# Fitting a minibinder to a Ty1/copia-type domain

How does a small helical protein settle on a surface where oily and polar groups sit side by side? Our site mixes aromatic rings and leucines with serines and charged side chains, so a binder has to cover hydrocarbon without stranding groups that need water or a hydrogen bond. The target is a reverse transcriptase Ty1/copia-type domain-containing protein from Austropuccinia psidii MF-1, possibly just one domain of it.

Target sequence: MLGVKITHDKNFISLDQQHFIESLLKLYGMGKCKPVSTPLPPQAHMGPASEDELARFKELKISYRSAIGSINYLSTASRPDLSYAVSSLSQFLENPGINHWNNFLHVLKYLNGSQDVGLV

We start from this 94-residue minibinder: GSEVKAALQDLKVAVEMVVYQDRRLERAGASKKERKRALRGPFEGIKREFRRAQRKMSPEDSEELYRRFREFLPEMAKENPDLRDDLFEIVRDQ

A model of the two together, with the target as the first chain:
């Protein structure tokens, strides 16, 4: 750890977080998504992926690990409200399915609607 | 094709995370020297992953990955001038 002092500045944190979130939305094709109000859907389908769900995700040719890593970094940096979603999604790094991917996209929709939220 | 897109996405995310880390360190009061030291490992990691991705690709896909990744870096460097040299160092050996 760098041991640096954390300075509370709502405008600085919001601008940096906003830029990072917008970059993630763009990278994952969610630039104009409709926002949602919770990190995960109610009763999210978070169980182990079926063989069909595994195959459907593999066809996307997307790194699930990089996607989860990005929101994990955001969770530790300024968004502790993501902690449960990140922890839950991290259980499937070895065998992600399209169900887990859709839950990740829901997190991005939530971030789109809450870019001003976070540690100051 | 699709392997280039996935690798490029991974590299872009890695760059964005390092940029965000730099901004948070600066806001927390870290000097430019301290930030450069802290980010040296992360930047070397991106460089290593870039080379690793290229070695797993055809020469055509490797060139396409390089071209697309190099097109991404100038905008990042413009918005983050303290990181300009580190950003372009990722692809310098191409």
């Amino acid at each position: 750890m760098l041991g640096v002092k954390i300075t509370h500045d709502k405008n600085f944190i919001s601008l940096d977080q906003q830029h990072f979130i917008e970059s993630l939305l763009k990278l994952y094709g969610m630039g104009k998504c409709k926002p949602v109000s919770t990190p995960l859907p109610p009763q999210a389908h978070m169980g182990p992926a079926s063989e069909d769900e595994l195959a459907r995700f593999k066809e996307l040719k997307i790194s699930y690990r990089s996607a989860i890593g990005s929101i994990n970094y955001l969770s530790t940096a300024s968004r502790p409200d993501l902690s449960y979603a990140v922890s839950s999604l991290s259980q499937f790094l070895e065998n992600p399915g399209i169900n887990h991917w859709n839950n990740f996209l829901h997190v991005l929709k939530y971030l789109n609607g809450s870019q001003d939220v976070g540690l100051v | 094709g699709s392997e280039v897109k996935a690798a490029l996405q991974d590299l872009k995310v890695a760059v964005e995370m390092v940029v965000y880390q730099d901004r948070r360190l600066e806001r927390a009061g870290a000097s430019k020297k301290e930030r450069k030291r802290a980010l040296r490992g992360p930047f070397e990691g991106i460089k290593r992953e870039f080379r690793r991705a290229q070695r797993k690709m055809s020469p055509e896909d490797s060139e396409e990955l390089y071209r697309r990744f190099r097109e991404f870096l100038p905008e990042m460097a413009k918005e983050n001038p303290d990181l300009r040299d580190d950003l372009f160092e990722i692809v310098r050996d191409q």

Every structure and binding outcome here is a computer prediction, and none is a measurement. We compare each variant with the baseline, the best design so far. At first that is the starting design, which cannot be placed reliably on the target. Replacements are always in the binder, and target residues are identified as such.

## Variant 1

We begin with D10->S, Q21->Y, R24->E and E79->K, which together are expected to hurt binding. The first three lie in helix 1 and the last in helix 3. Charges are removed or reversed, but neither design has a dependable position on the target, so we have no contacts to explain the result.

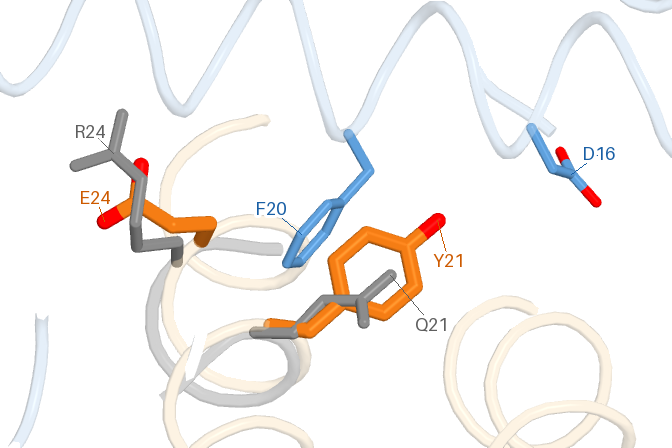
Q21->Y and R24->E near target D16 and F20, with the old binder laid onto the new pose, old side chains gray, new ones orange and target residues blue. Only one of the repeated predictions is pictured each time, with dashes for its possible hydrogen bonds; some don't hold up in repeat predictions, and the text doesn't count them.

## Variant 2

Next come Y20->R and R23->K, both in helix 1. This pair is also expected to hurt. An aromatic ring gives way to a positive charge, and one basic side chain replaces another. With the binding geometry still uncertain, the cause stays open.

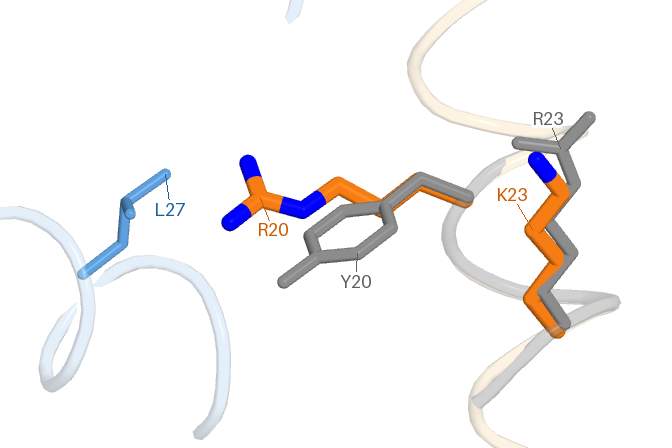
Y20->R and R23->K with target L27, the old binder laid onto the new pose.

## Variant 3

What about A6->L, R27->Y and A28->G? Again, the expectation is that they hurt. Glycine could loosen helix 1, where all three sit, but that is a guess from general chemistry, since no reliable complex emerges. We keep the starting design.

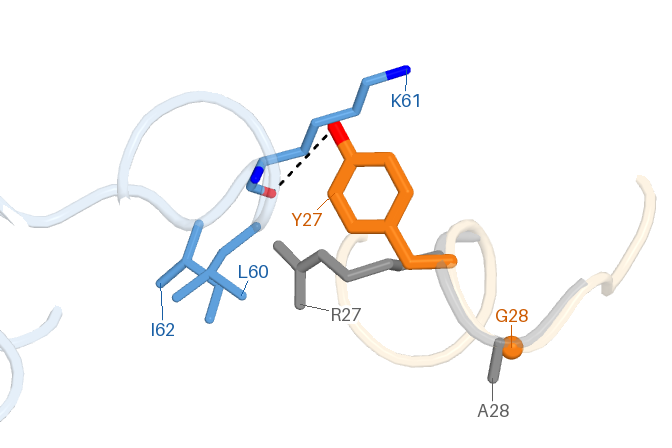
R27->Y and A28->G near target L60, K61 and I62, with the old binder laid onto the new pose.

## Variant 4

Now we make K5->S and E16->L in helix 1, and they are expected to help greatly. The binder takes up a well-defined position. Its L16 rests against target F20 and S23, while S5 only grazes target K61.

Burying glutamate beside a phenyl ring means stripping water from a charge, whereas leucine suits that environment. This is a plausible reason for the gain, although the two replacements are not tested apart. Both enter the baseline.

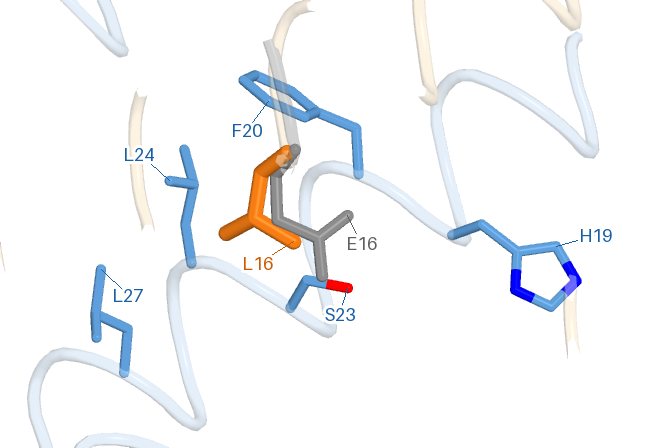
E16->L among target H19, F20, S23, L24 and L27.

## Variant 5

M17->G, Y20->F and R23->Q in helix 1, with E75->R in helix 3, are expected to hurt badly. In the baseline, M17 lies against target F20 and Y73. The binder's Y20 spreads across target D16, Q17, F20, Y73, L74 and A77 and hydrogen-bonds to S78. R23 hydrogen-bonds to target H19, and E75 just brushes target K26.

The variant can no longer be placed reliably. Stripping away the methionine side chain is a reasonable suspect, but several contacts are disturbed at once.

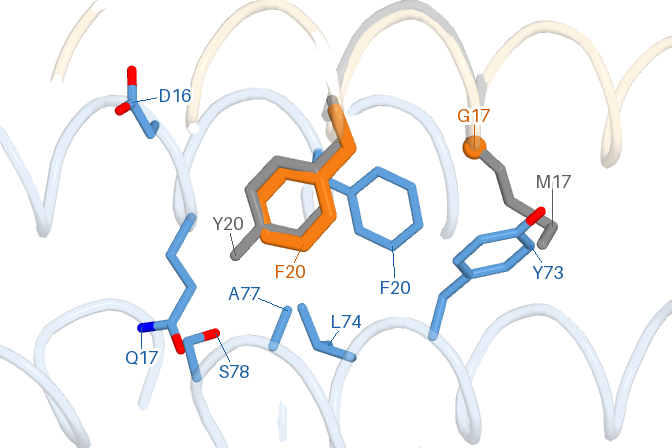
Y20->F and M17->G with target D16, Q17, F20, Y73, L74, A77 and S78.

## Variant 6

Here Y20->F returns, alongside D10->E and R27->K. Expected binding is essentially unchanged. Phenylalanine keeps the ring contacts and gives up the hydrogen bond to target S78, suggesting that the hydroxyl is dispensable. E10 still hydrogen-bonds to target S63, though no longer to S66. K27 trades the salt bridge with target D16 for contact with target F12 and I13, and the binder's M17 shifts from target F20 toward G69. The baseline stays.

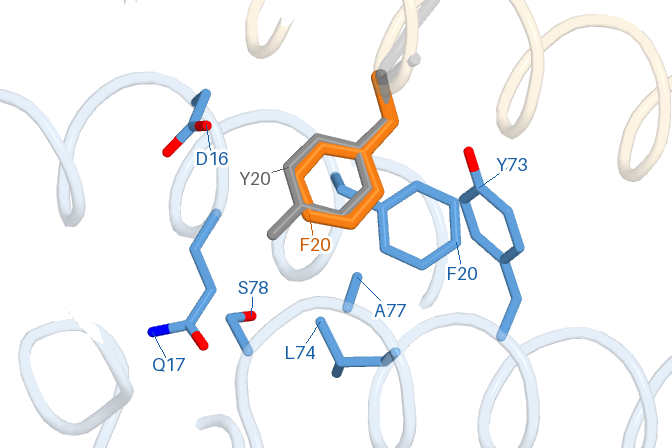
Y20->F beside target D16, Q17, F20, Y73, L74, A77 and S78.

## Variant 7

We try V13->F, M17->V and R23->M, a combination expected to hurt severely. Baseline V13 sits against target S66 and S70, where a phenyl ring may be too bulky. Valine at 17 has less reach toward the target's aromatic rings, and methionine at 23 cannot reproduce arginine's hydrogen bond to target H19. Any of these could explain why the placement becomes uncertain.

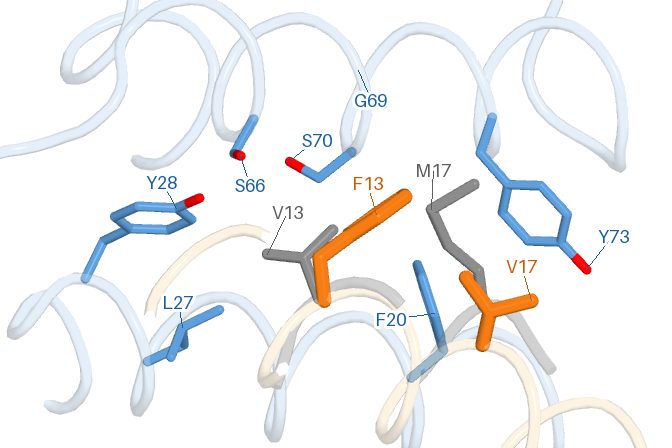
V13->F and M17->V with target F20, L27, Y28, S66, G69, S70 and Y73.

## Variant 8

With V13->K, L16->F and R24->Y, the prediction is again that they hurt a great deal. Lysine brings a long, charged chain to valine's place by the target serines, and phenylalanine may crowd target F20 and S23. We also remove R24, which hydrogen-bonds to the backbone of target A77. No dependable complex remains, so these explanations are inferences from the baseline.

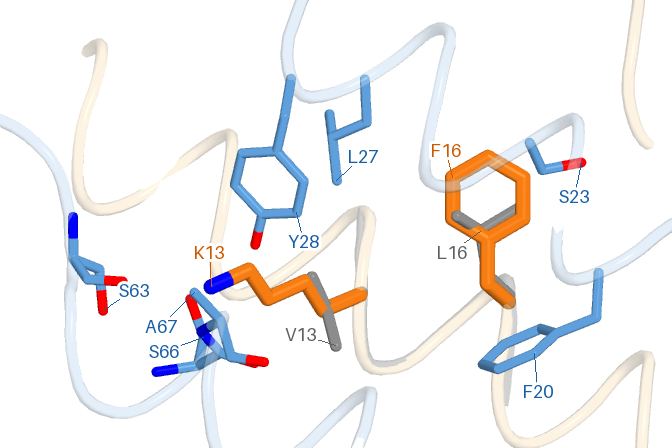
V13->K and L16->F laid onto the earlier design's pose, near target F20, S23, L27, Y28, S63 and S66.

## Variant 9

At the start of helix 1 we introduce S2->A, V4->A and A6->I. These are expected to help substantially. A2 keeps serine's contact with target K61, and position 4 stays clear of the target. Where A6 only skims target K61 and S63, I6 nestles against both, probably using the hydrocarbon stem of the lysine.

Further along, the binder's Q9 gains a hydrogen bond to the backbone of target K61, and M17 adds contact with target G69 and S70. The whole helix appears better seated, though we cannot credit isoleucine alone. All three replacements carry forward.

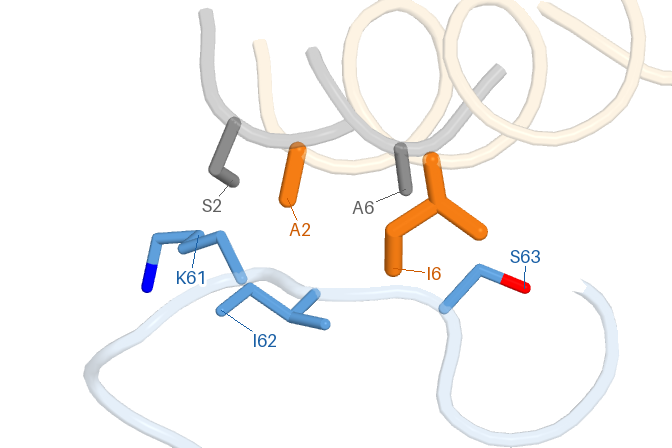
A6->I and S2->A beside target K61, I62 and S63.

## Variant 10

L8->F in helix 1, with E49->Q and K56->R in helix 2, is expected to hurt. None of these positions makes a lasting contact with the target, before or after. A salt bridge between binder E75 and target K26 disappears, which hints at an indirect shift, but the replaced residues offer no direct explanation.

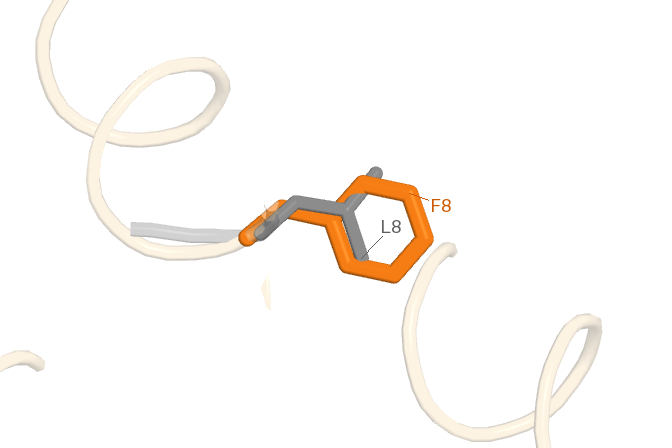
L8->F, with no target residue close enough to be drawn.

## Variant 11

Now E49->Q accompanies P59->R in helix 3 and D93->G in the terminal loop. We expect them neither to help nor to hurt appreciably. All three lie away from the interface. The binder's Y20 loses contact with target L74, and R24 loses its hydrogen bond to target A77, at no evident net cost. We retain the baseline.

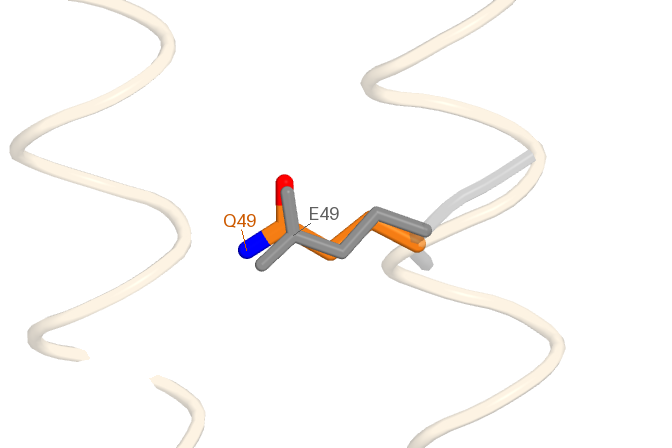
E49->Q, with no target residue near enough to appear.

## Variant 12

Back in helix 1, A2->G, D10->N, M17->S and R24->Q are expected to hurt considerably. This time the complex remains well defined, so we can see what changes. N10 preserves the hydrogen bonds to target S63 and S66. G2 has only a faint contact with target K61, and Q24 leaves target A77 to hydrogen-bond with target Y73.

The most striking change is at 17. Methionine covers target F20, G69, S70 and Y73, whereas serine scarcely reaches the two rings. That lost nonpolar contact is a likely contributor.

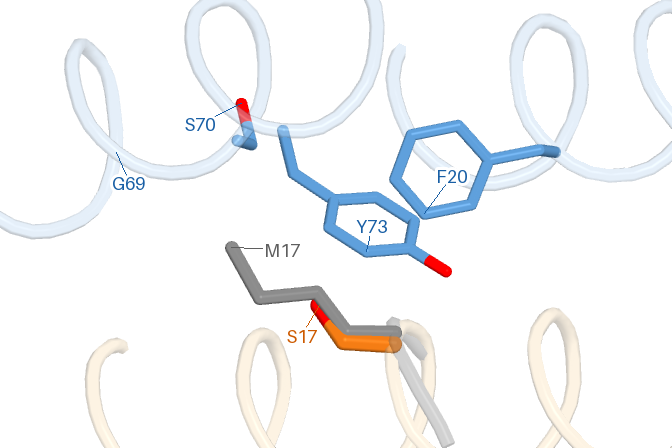
M17->S facing target F20, G69, S70 and Y73.

## Variant 13

Consider I6->Q, M17->S, R24->F and R27->F. This set is expected to hurt sharply. Two nonpolar contacts turn polar: position 6 by target K61 and S63, and position 17 by the target's rings. The phenylalanines can supply neither R24's hydrogen bond to target A77 nor R27's salt bridge with target D16. The binder loses its defined position, and we cannot apportion the blame.

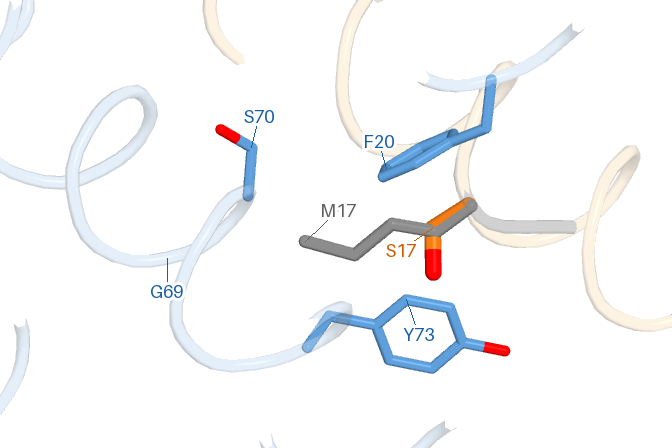
M17->S laid onto the earlier design's pose, with target F20, G69, S70 and Y73.

## Variant 14

D10->N, V13->E and L25->R in helix 1 join A38->M in helix 2, and the expected effect is to hurt binding heavily. No trustworthy placement survives. L25 and A38 have no regular target partners in the baseline, and asparagine at 10 keeps its hydrogen bonds in variant 12. Suspicion therefore falls on E13, which would press a charge into valine's place against target S66 and S70.

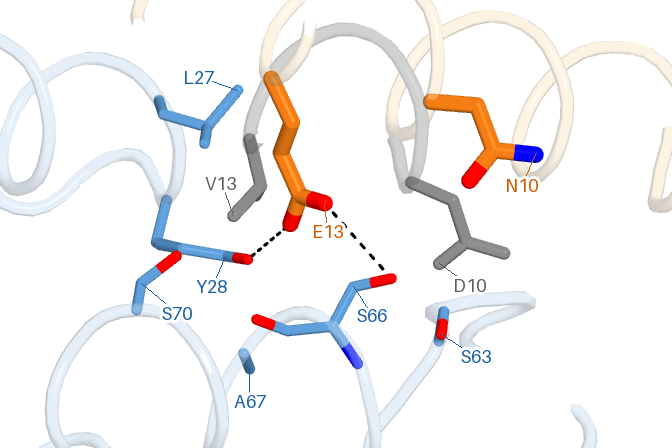
V13->E and D10->N near target L27, Y28, S63, S66, A67 and S70.

## Variant 15

The replacements Q21->M and E34->Q leave expected binding about where it is. In helix 1, M21 makes fuller contact with target Y73 than glutamine does, while position 34 in helix 2 stays off the interface. A closer contact does not guarantee a gain, and neither replacement is kept.

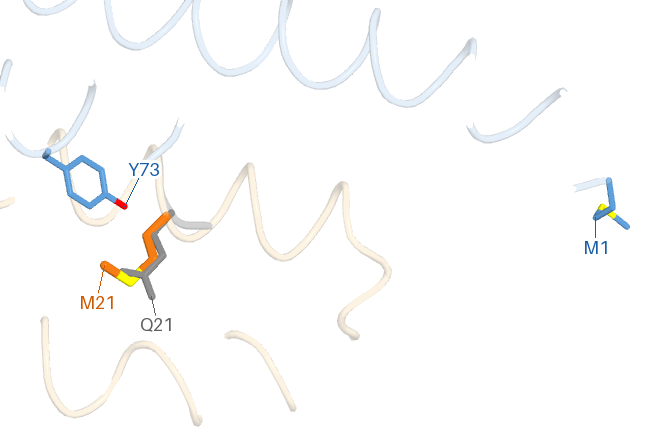
Q21->M beside target M1 and Y73.

## Variant 16

We next combine Y20->S, Q21->I, R27->A and A28->E, which are expected to help. Serine gives up tyrosine's broad footprint, yet still touches target F20 and Y73 and now hydrogen-bonds to Y73. I21 rests against target L2 and Y73, a good chemical match for its branched hydrocarbon. E28 just grazes target K5 and I6.

A27 drops out of the interface, but R24 leaves target A77 and takes over the salt bridge with target D16. The binder's M17 also loses contact with target S70. Perhaps the smaller residue at 20 lets this end of the helix resettle. The four replacements become part of the baseline together.

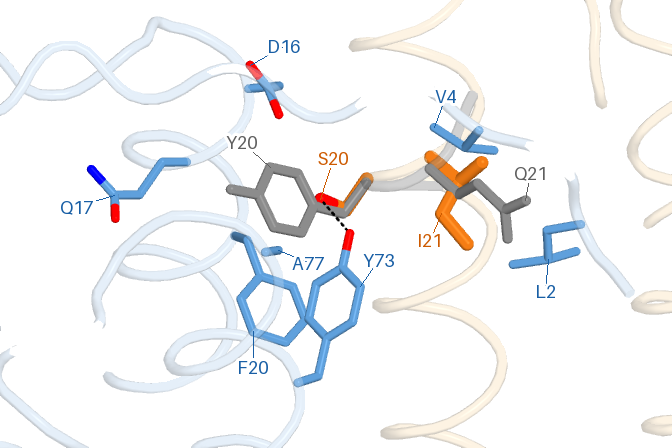
Y20->S and Q21->I with target L2, V4, D16, Q17, F20, Y73 and A77.

## Variant 17

A2->Y, V13->T, S20->V and R24->F are expected to hurt markedly. Valine cannot make serine's hydrogen bond to target Y73, and phenylalanine cannot pair with the charge of target D16. Threonine keeps valine's shape by target S66 and S70 but adds polarity, while tyrosine adds bulk by target K61. The placement becomes unreliable, and no single cause stands out.

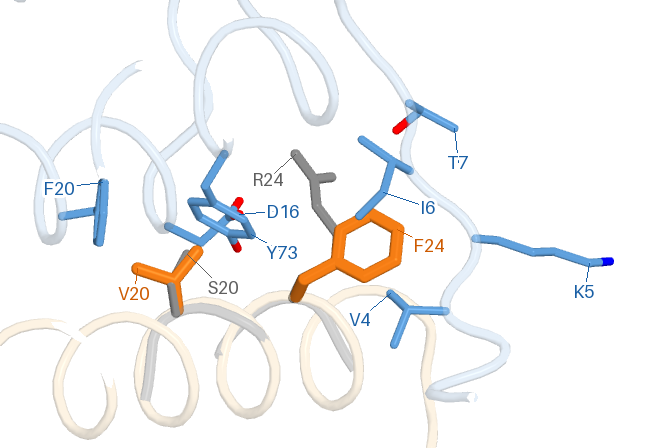
R24->F and S20->V laid onto the earlier design's pose, near target V4, K5, I6, D16, F20 and Y73.

## What this target asks of a binder

The best design is variant 16, which includes the replacements from variants 4 and 9 and is predicted to bind far better than the start, with a well-defined interface.

Its sequence is: GAEASIALQDLKVAVLMVVSIDRRLEAEGASKKERKRALRGPFEGIKREFRRAQRKMSPEDSEELYRRFREFLPEMAKENPDLRDDLFEIVRDQ

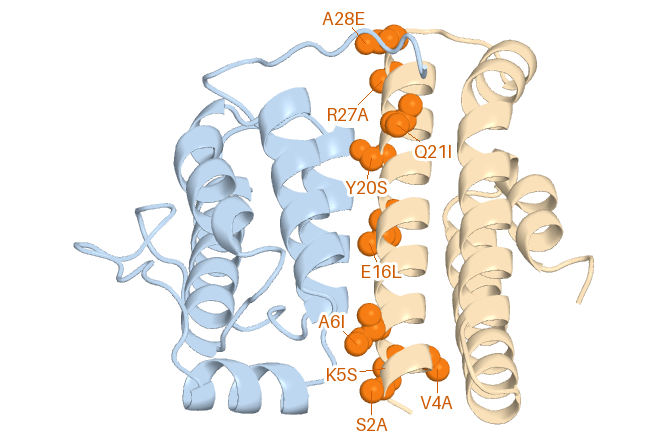
The whole final complex, with the target pale blue, the binder pale orange and side chains that differ from the start as orange spheres.

The predictions favor an interface carried by helix 1 around a nonpolar center: compact V13 against target S66 and S70, L16 against target F20 and S23, and the long M17 reaching target F20, G69 and Y73. Isoleucines flank this center, I6 at target K61 and S63, and I21 at target L2 and Y73. At the margins, binder A2, K12 and P42 touch target K61, L27 and L2, respectively.

They also favor polar partners around that center. Binder Q9 hydrogen-bonds to the backbone of target K61 and S63. D10 bonds to target S63 and S66 and forms a salt bridge with target R65. R23 hydrogen-bonds to target H19, and R24 pairs with target D16. Position 20 accommodates a ring, but the best design has a small serine there, bonded to target Y73.

The predictions argue against charge or bulk at 13, glutamate or a large ring at 16, a shorter side chain at 17, and giving up the arginines at 23 and 24. Because every variant changes several residues, these preferences remain inferences from combinations.